Nanobody design against ribosomal protein S25

A helical surface that mixes charged and nonpolar side chains poses a particular chemical problem. A binder gains by covering the nonpolar atoms, but any carboxylate it covers loses water and needs hydrogen-bond donors in return. The site on 30S ribosomal protein S25 from the TACK group was such a surface, with glutamates and a lysine beside a methionine and a tyrosine.

Target sequence: MSEKQKEKIVRSVEVTQEMLNEMKKALKRAKVVTPQSIAESYGIKVSVAKRILRELEKEGVVIYVNGNSKLKIYKGVES

Starting nanobody: QVQLVESGGGSVQAGGSLRLSCAASGNISSIKDMGWFRQGPGKEREGVASISLLSGSAYYTDSVKGRFTISQDNAKNTIYLQMNSLKPEDTAMYFCAGAKIVLPGRLETDAYDYWGRGTQVTVSS

Modelled complex:
């Protein structure tokens, strides 16, 4: 995740850096990841979860598997 | 319905060890984080340790770091608290707790949704 993107997410107080670190550890081994499952597991908005998943895909933590404009499905790189 | 059942409490002399267990049953797929809390005589309930069931990351209150270890057994839906080098001030009722969301390092009672009945730990000098 770029330094600017991390600052934007953390500055909005929607997700702490500690939560982001935890997400990376958990998601890289997850077999199925959706914005909704992340939102539920961490108590955040789905829109925030979508942004996080796009950034984690760029970082190589998760891999896009399938989806459409309404729902994107990922898996962890180590799943 | 989620049920949390603690076991392993008892009496031990200072310097001794105990291992607490907490077995979860019911709708356990909703639990993402589990932890241990304690309440001593005349004190408020305080967080001791927690573990993310998604990543395995563990957190501890300062007074138990290096002496207590929280762990999980994914196959049995059980967490443990290994308590070493016990002190009289560790005497308390110990409670298992579960949360629907992961909030790393949040050892606050209002962060937890499910609670066990507790198991007593008594450390004599």
């Amino acid at each position: 995740m770029s330094e600017k993107q991390k600052e934007k997410i953390v500055r909005s107080v929607e997700v702490t850096q500690e939560m982001l670190n935890e997400m990376k550890k958990a998601l890289k081994r997850a077999k199925v990841v959706t914005p909704q499952s992340i939102a539920e597991s961490y108590g955040i908005k789905v829109s925030v979860a979508k942004r996080i998943l796009r950034e984690l895909e760029k970082e190589g933590v998760v891999i896009y598997v399938n989806g459409n404009s309404k729902l994107k499905i990922y898996k962890g790189v180590e799943s | 319905q989620v049920q949390l059942v603690e076991s392993g409490g008892g009496s031990v002399q200072a310097g001794g060890s105990l291992r607490l267990s907490c077995a979860a049953s019911g709708n356990i797929s909703s639990i993402k984080d589990m932890g241990w809390f304690r309440q001593g005589p005349g004190k408020e309930r305080e967080g001791v340790a927690s573990i993310s069931l998604l990543s395995g990351s563990a957190y501890y209150t300062d007074s138990v770091k290096g002496r207590f270890t929280i762990s999980q057994d994914n196959a049995k839906n059980t967490i443990y608290l290994q308590m070493n080098s016990l002190k009289p001030e560790d005497t308390a009722m110990y409670f298992c707790a579960g949360a629907k969301i992961v909030l790393p390092g949040r050892l606050e009672t209002d962060a937890y949704d499910y609670w066990g009945r507790g198991t007593q730990v008594t450390v004599s000098s």

Every structure and binding outcome here was computed, and none was measured. Residues are numbered sequentially along each chain, without an antibody numbering scheme.

In the starting model, the binder's CDR2 loop hydrogen-bonded to target E22 through S52, S55 and S57. Its CDR3 loop lay across target E18, M19 and E22 and reached S41, Y42 and G43, where another helix gave way to a loop. Each step mutated the baseline, meaning the best design up to that point.

Step 1. S57A removed a CDR2 hydroxyl that had hydrogen-bonded to target E22. Applied to this binder, it was predicted to be highly detrimental to binding, and it was dropped. The variant could not be placed reliably on the target. Alanine probably offered too little, in polarity or in bulk, to engage the glutamate.

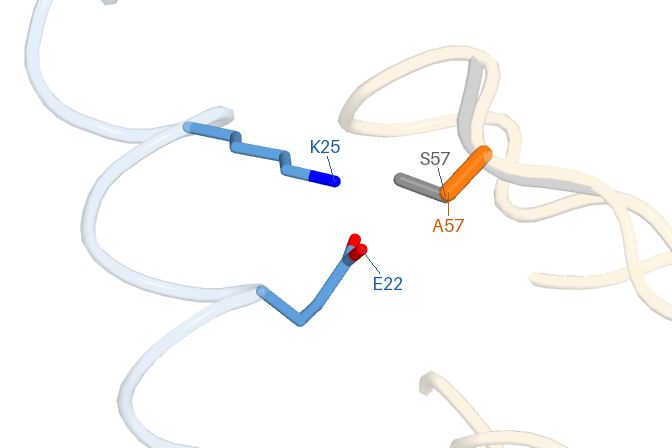
S57A on the baseline pose, with the old side chain gray, the new one orange, and target E22 and K25 blue. These views use one predicted model apiece and draw its polar contacts as dashes; the text goes by what most predictions agree on, which may be fewer bonds.

Step 2. S52N/Y59N/P104N/R106Y altered both loops. In CDR2, S52 had bonded to target E22 and Y59 had grazed E18; in CDR3, P104 had rested on target E18, M19 and E22, while R106 had no lasting partner. Relative to the baseline, the set greatly weakened the predicted association and was discarded. No dependable pose emerged, and the loss could not be assigned to any one mutation.

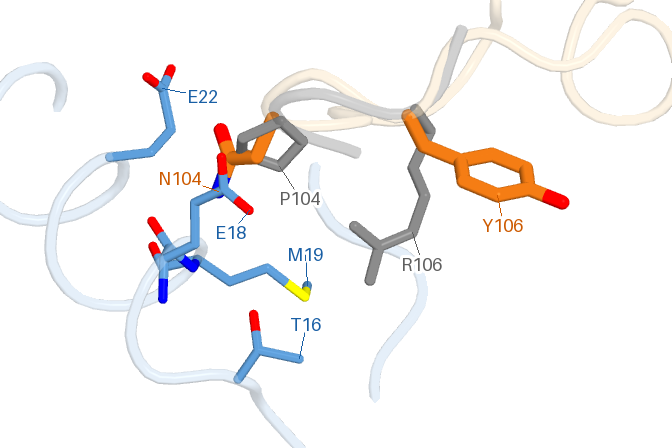
P104N and R106Y on the baseline pose, near target T16, E18, M19 and E22.

Step 3. Y59N alone replaced the CDR2 tyrosine that had brushed target E18. This was expected to make binding much weaker, so the tyrosine stayed. The variant's placement was uncertain, and so faint a contact did not explain the loss. The ring may have supported the binder's own loops.

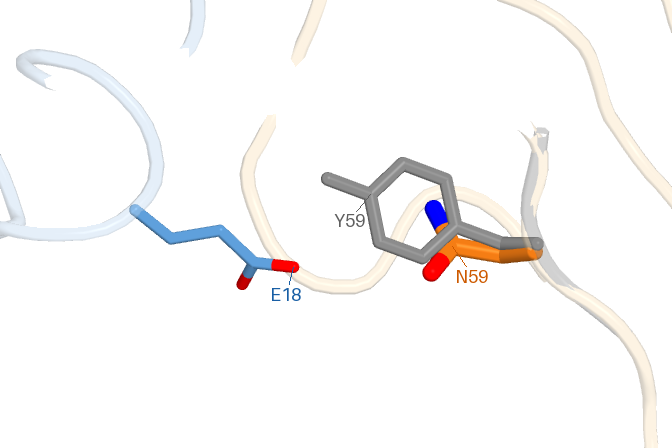
Y59N on the baseline pose, beside target E18.

Step 4. S55T/L103F/P104F/G105L added bulk, mostly in CDR3. Binder S55 had bonded to target E22 and touched K25 and A26, and binder P104 had covered target E18, M19 and E22. Of its neighbours, G105 had skimmed target E18 and L103 had no stable contact. For predicted binding, the combination was strongly detrimental and was rejected. Crowding was a plausible cause, though there was no trustworthy pose to show where.

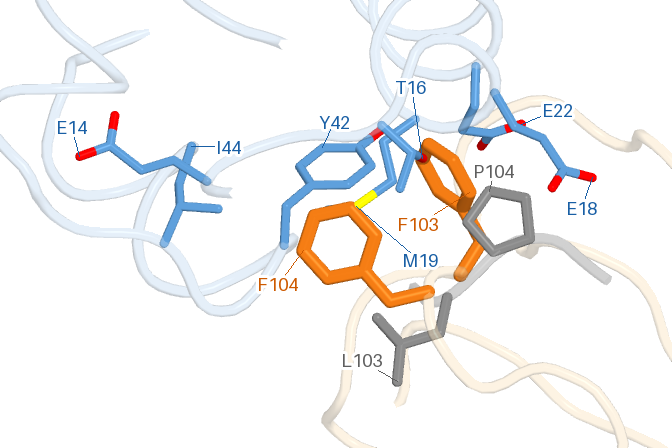
P104F and L103F on the baseline pose, with target residues including E18, M19, E22 and Y42.

Step 5. S52A/L54G/Y59F/R106E removed the S52 hydroxyl bonded to target E22 and the CDR2 leucine lying against target Y42. It also trimmed Y59, at the edge of target E18, and reversed the charge of the unengaged R106. These mutations were predicted to harm binding severely and were not kept. No binding mode was well defined. Lost hydrogen bonding, lost packing or added negative charge could each have contributed.

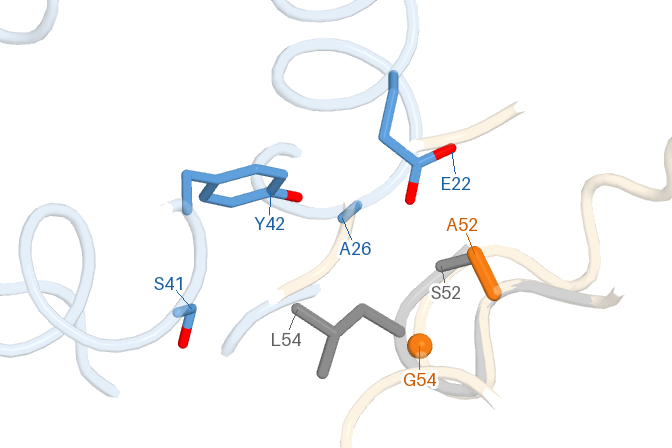
L54G and S52A on the baseline pose, with target E22, A26, S41 and Y42.

Step 6. L54F put an aromatic ring in place of the CDR2 leucine touching target Y42. Compared with the baseline, it sharply weakened the modelled association, and leucine was retained. The new contacts could not be established. Although aromatic rings can stack, a flat, rigid phenylalanine may not have fitted the space that leucine occupied.

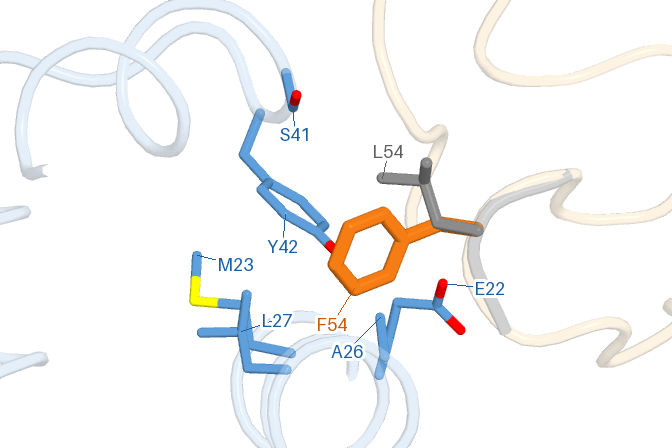
L54F on the baseline pose, with target residues including E22, A26, L27 and Y42.

Step 7. L54W placed a still larger ring at the same contact with target Y42. Adding it was expected to leave binding far weaker, and it was set aside. Again there was no reliable pose. Together with step 6, this suggested that binder position 54 had little room for aromatic side chains.

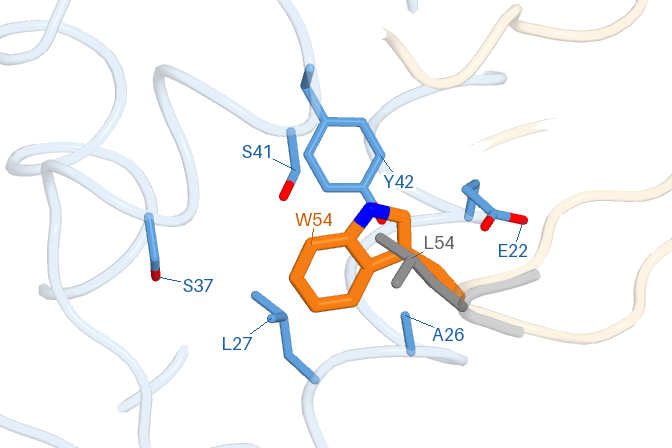
L54W on the baseline pose, with target residues including A26, S37, S41 and Y42.

Step 8. S52N/S55Y/I101Y/V102W enlarged CDR2 serines that had bonded to target E22, along with part of CDR3. There, I101 had lain along target S41, Y42 and G43, and V102 had touched target E22 and Y42 while its backbone bonded to that of S41. The computed effect on binding was very detrimental, and the baseline stood. The complex was poorly defined, perhaps because the larger residues kept the loops from approaching closely.

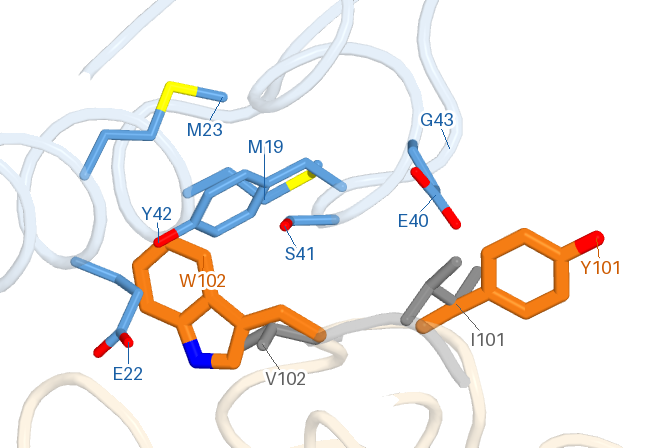
V102W and I101Y on the baseline pose, with target residues including E22, S41, Y42 and G43.

Step 9. S52N/Y59H/V102T/G105S changed a serine bonded to target E22, the valine against target E22 and Y42, and the tyrosine and glycine bordering target E18. In this binder, the set was predicted to be very damaging to binding and was dropped. Its contacts remained uncertain. Threonine resembles valine in shape but would bring a hydroxyl to a nonpolar contact, one possible cost among several.

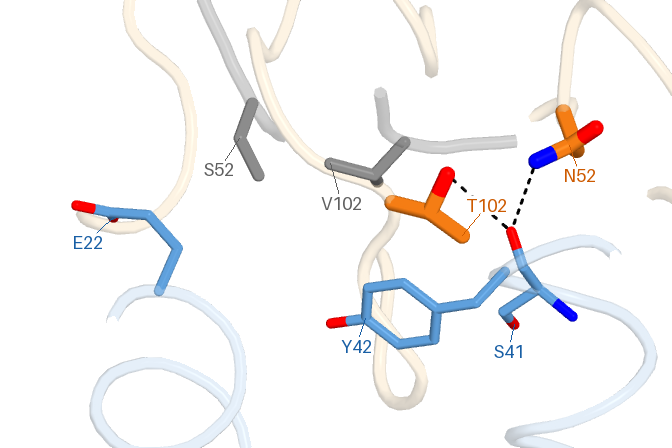
V102T and S52N with target E22, S41 and Y42.

Step 10. P104F alone replaced the CDR3 proline resting on target E18, M19 and E22. Relative to the baseline, it strengthened the predicted association and was carried forward. F104 kept target M19 and E22, left E18 and reached Y42, while binder V102 lost its contact with E22. The larger nonpolar side chain probably covered the methionine and tyrosine more fully. The loss in step 4 therefore seemed to arise from the accompanying mutations or from their combination with P104F.

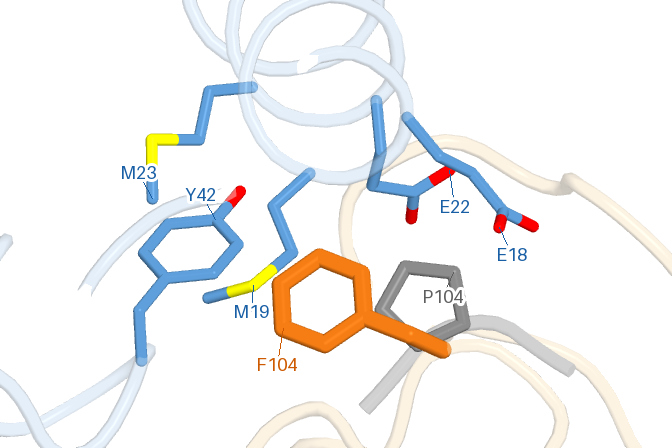
P104F with target E18, M19, E22, M23 and Y42.

Step 11. S57T added a methyl group to the CDR2 serine, which in this baseline hydrogen-bonded to target E22 and K25. The addition was expected to make binding tighter, and it joined P104F in the baseline. T57 pressed against target E22, but the serine's hydrogen bonds were no longer evident, so the contacts explained the gain only partly. Threonine's branch may have improved packing or steadied the loop while keeping the residue small and polar.

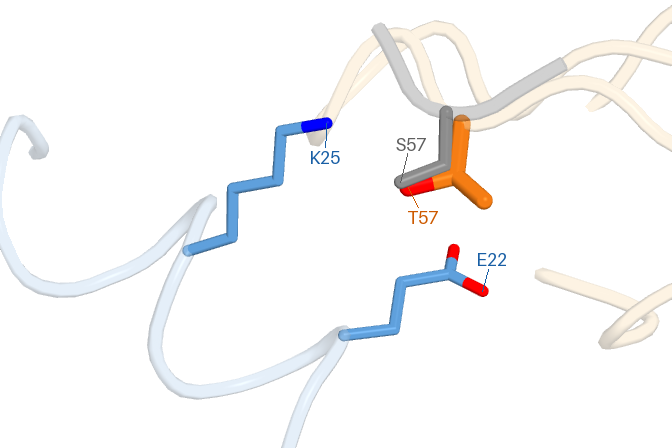
S57T with target E22 and K25.

Step 12. S55G/L103S/F104M/R106K removed the CDR2 side chain that had bonded to target E22 and leaned on E22, K25 and A26. In CDR3 it replaced the ring covering target M19, E22 and Y42, plus L103 and R106, neither of which had a regular partner. For predicted binding, the set was beneficial, and all of it entered the baseline. G55 bonded to target E22 through its backbone, M104 lay on target E18, M19 and E22, and S103 and K106 stayed unengaged. Binder T57 gained backbone and side-chain hydrogen bonds to target E22 and a bond to K25. Meanwhile, binder Y59 lost a bond to target E22, and I101 no longer touched target S41. Glycine may have let CDR2 settle around the glutamate, and flexible methionine may have suited the helix surface, but no mutation was tested separately.

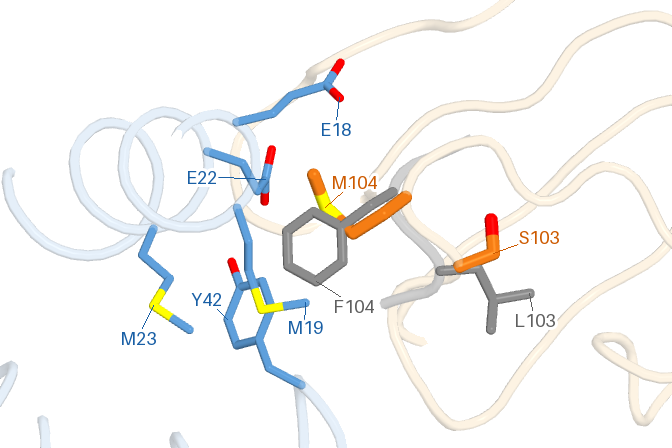
F104M and L103S with target E18, M19, E22, M23 and Y42.

Step 13. S52D substituted a carboxylate for the CDR2 hydroxyl bonded to target E22. It was predicted to be strongly detrimental to binding, and serine was kept. The binder shifted, leaving D52 only glancing off target A26 and Y42. Binder G55 and T57 lost their backbone bonds to target E22, and L54 moved from target Y42 to L27. New bonds from T57 to target R29 and from Y59 to target E22 evidently did not compensate. Repulsion between the aspartate and the glutamate was the likely cause.

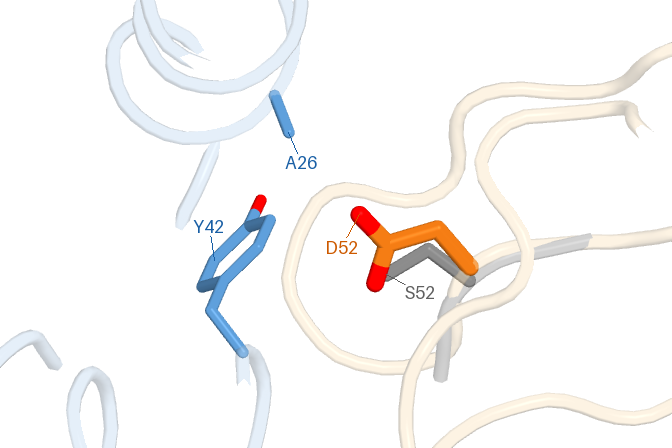
S52D near target A26 and Y42, with the baseline binder laid onto the variant's pose.

Step 14. G55N gave a side chain to the CDR2 glycine whose backbone bonded to target E22. Against the baseline, it greatly weakened the computed association and was rejected. The variant had no dependable placement. Since serine had been accommodated here earlier, asparagine may simply have been too large so close to the target helix.

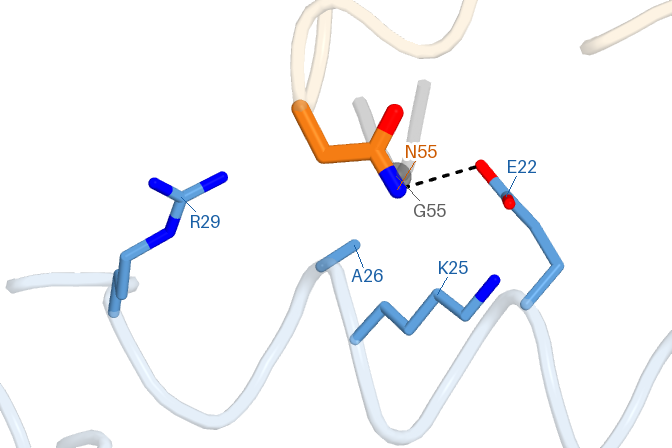
G55N with target E22, K25, A26 and R29.

Step 15. K32S/S52R/L54H/V102F spanned all the CDRs. K32 in CDR1 had touched target S41, S52 had bonded to target E22, and L54 and V102 had met target Y42, with V102 also bonded to the backbone of S41. These changes were expected to make binding far weaker and were discarded. No clear pose resulted. Arginine can pair with glutamate, but it may not have fitted in a serine's place, and the other mutations could equally have been responsible.

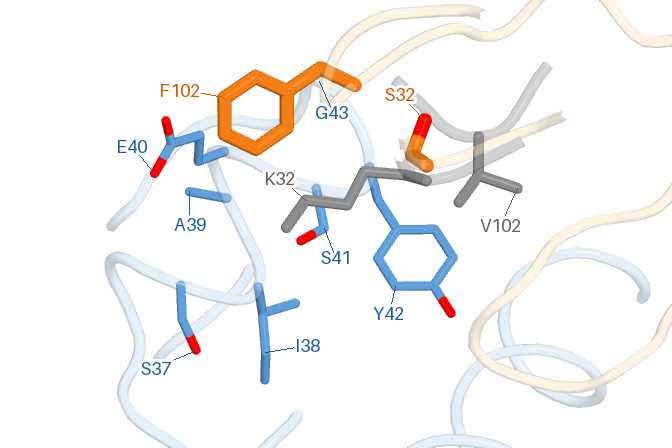
V102F and K32S on the baseline pose, with target S37 through G43.

Step 16. V102Y replaced only the CDR3 valine that sat against target Y42 and shared a backbone hydrogen bond with target S41. For modelled binding it was highly detrimental, so valine remained. The resulting contacts could not be trusted. A backbone bond requires the chains to lie close, and the ring probably held them apart, consistent with the losses in steps 8 and 15, which also put aromatics here.

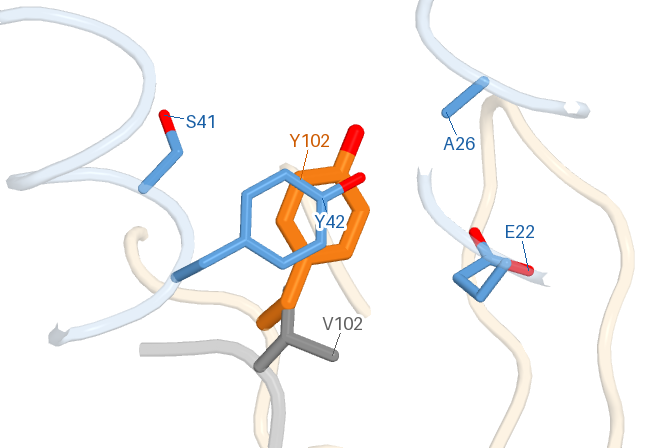
V102Y with target E22, A26, S41 and Y42.

Step 17. S52A/L54T/G55H/I101H changed S52 and G55, both bonded to target E22, along with L54 on target Y42 and I101 on target Y42 and G43. Applied together, the mutations were predicted to impair binding greatly, and none was kept. The binder's position was unresolved. Disturbing the polar and nonpolar contacts at once may have left too little to hold it.

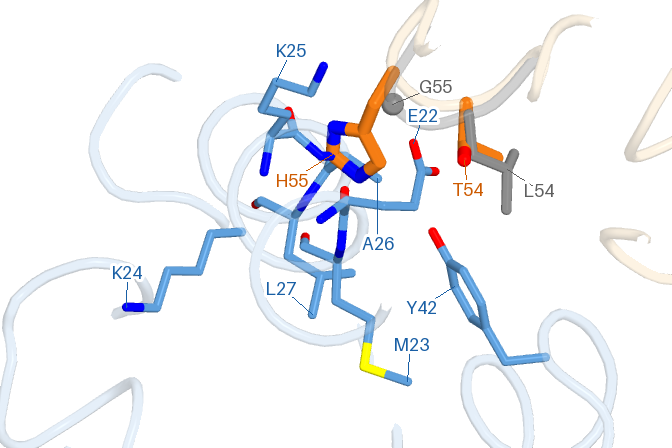
L54T and G55H on the baseline pose, with target E22 through L27 and Y42.

Step 18. T57Y exchanged the CDR2 threonine that lay against target E22 and hydrogen-bonded to both E22 and K25. Relative to the baseline, it weakened the predicted association, and threonine stayed. Y57 spread over target E18, N21, E22 and K25 and kept the backbone bond to E22, but the side-chain bonds disappeared. Its hydroxyl probably reached too far to serve these charged partners, and broader coverage did not make up the difference.

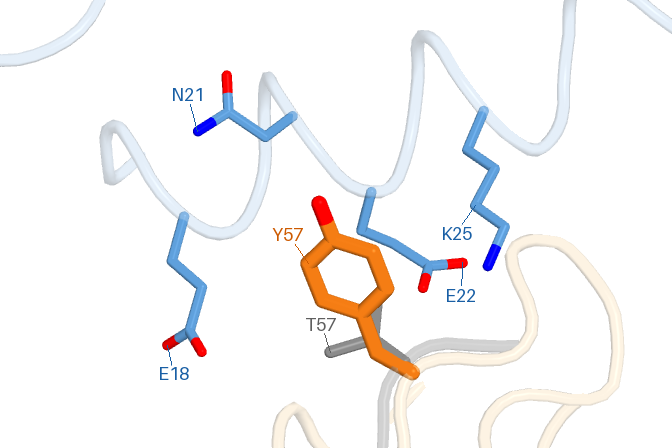
T57Y with target E18, N21, E22 and K25.

Step 19. I101K placed a positive charge at the CDR3 position touching target Y42 and G43. It was expected to make binding little different, and the baseline was left unchanged. K101 kept target G43 but lost Y42, which suggested that this position's contact with the tyrosine contributed little.

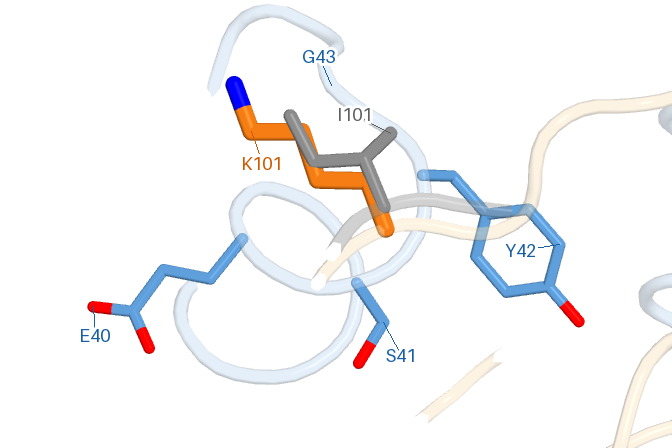
I101K with target E40, S41, Y42 and G43.

The best design overall came from step 12. It differed from the start by S55G/S57T/L103S/P104M/R106K and was predicted to bind far better, with a confidently modelled interface.

Final nanobody: QVQLVESGGGSVQAGGSLRLSCAASGNISSIKDMGWFRQGPGKEREGVASISLLGGTAYYTDSVKGRFTISQDNAKNTIYLQMNSLKPEDTAMYFCAGAKIVSMGKLETDAYDYWGRGTQVTVSS

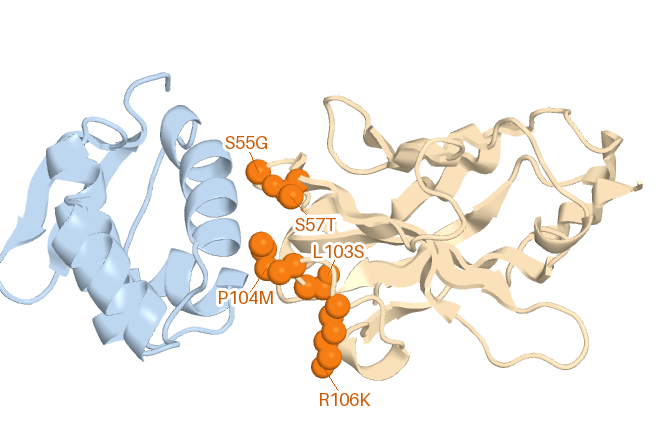
The final complex, with the target pale blue, the binder pale orange and side chains that differ from the start as orange spheres.

For this target, the predictions favored small CDR2 residues that surrounded target E22 with hydrogen-bond donors: serine at binder position 52, the backbone of glycine at 55, and threonine at 57, which also bonded to target K25. Binder Y59, which ended up hydrogen-bonded to target E18, was worth keeping even when its contact looked marginal.

Beside that polar centre, they favored modest aliphatic side chains, L54 and V102, against target Y42, with the V102 backbone bonded to target S41 and binder K32 alongside. Position 104 suited a larger nonpolar residue over target M19, whether phenylalanine alone or methionine as part of a set, and position 101 tolerated lysine. The predictions argued against a negative charge at 52, aromatic rings at 54, 57 or 102, alanine at 57, and asparagine at 55 or 59.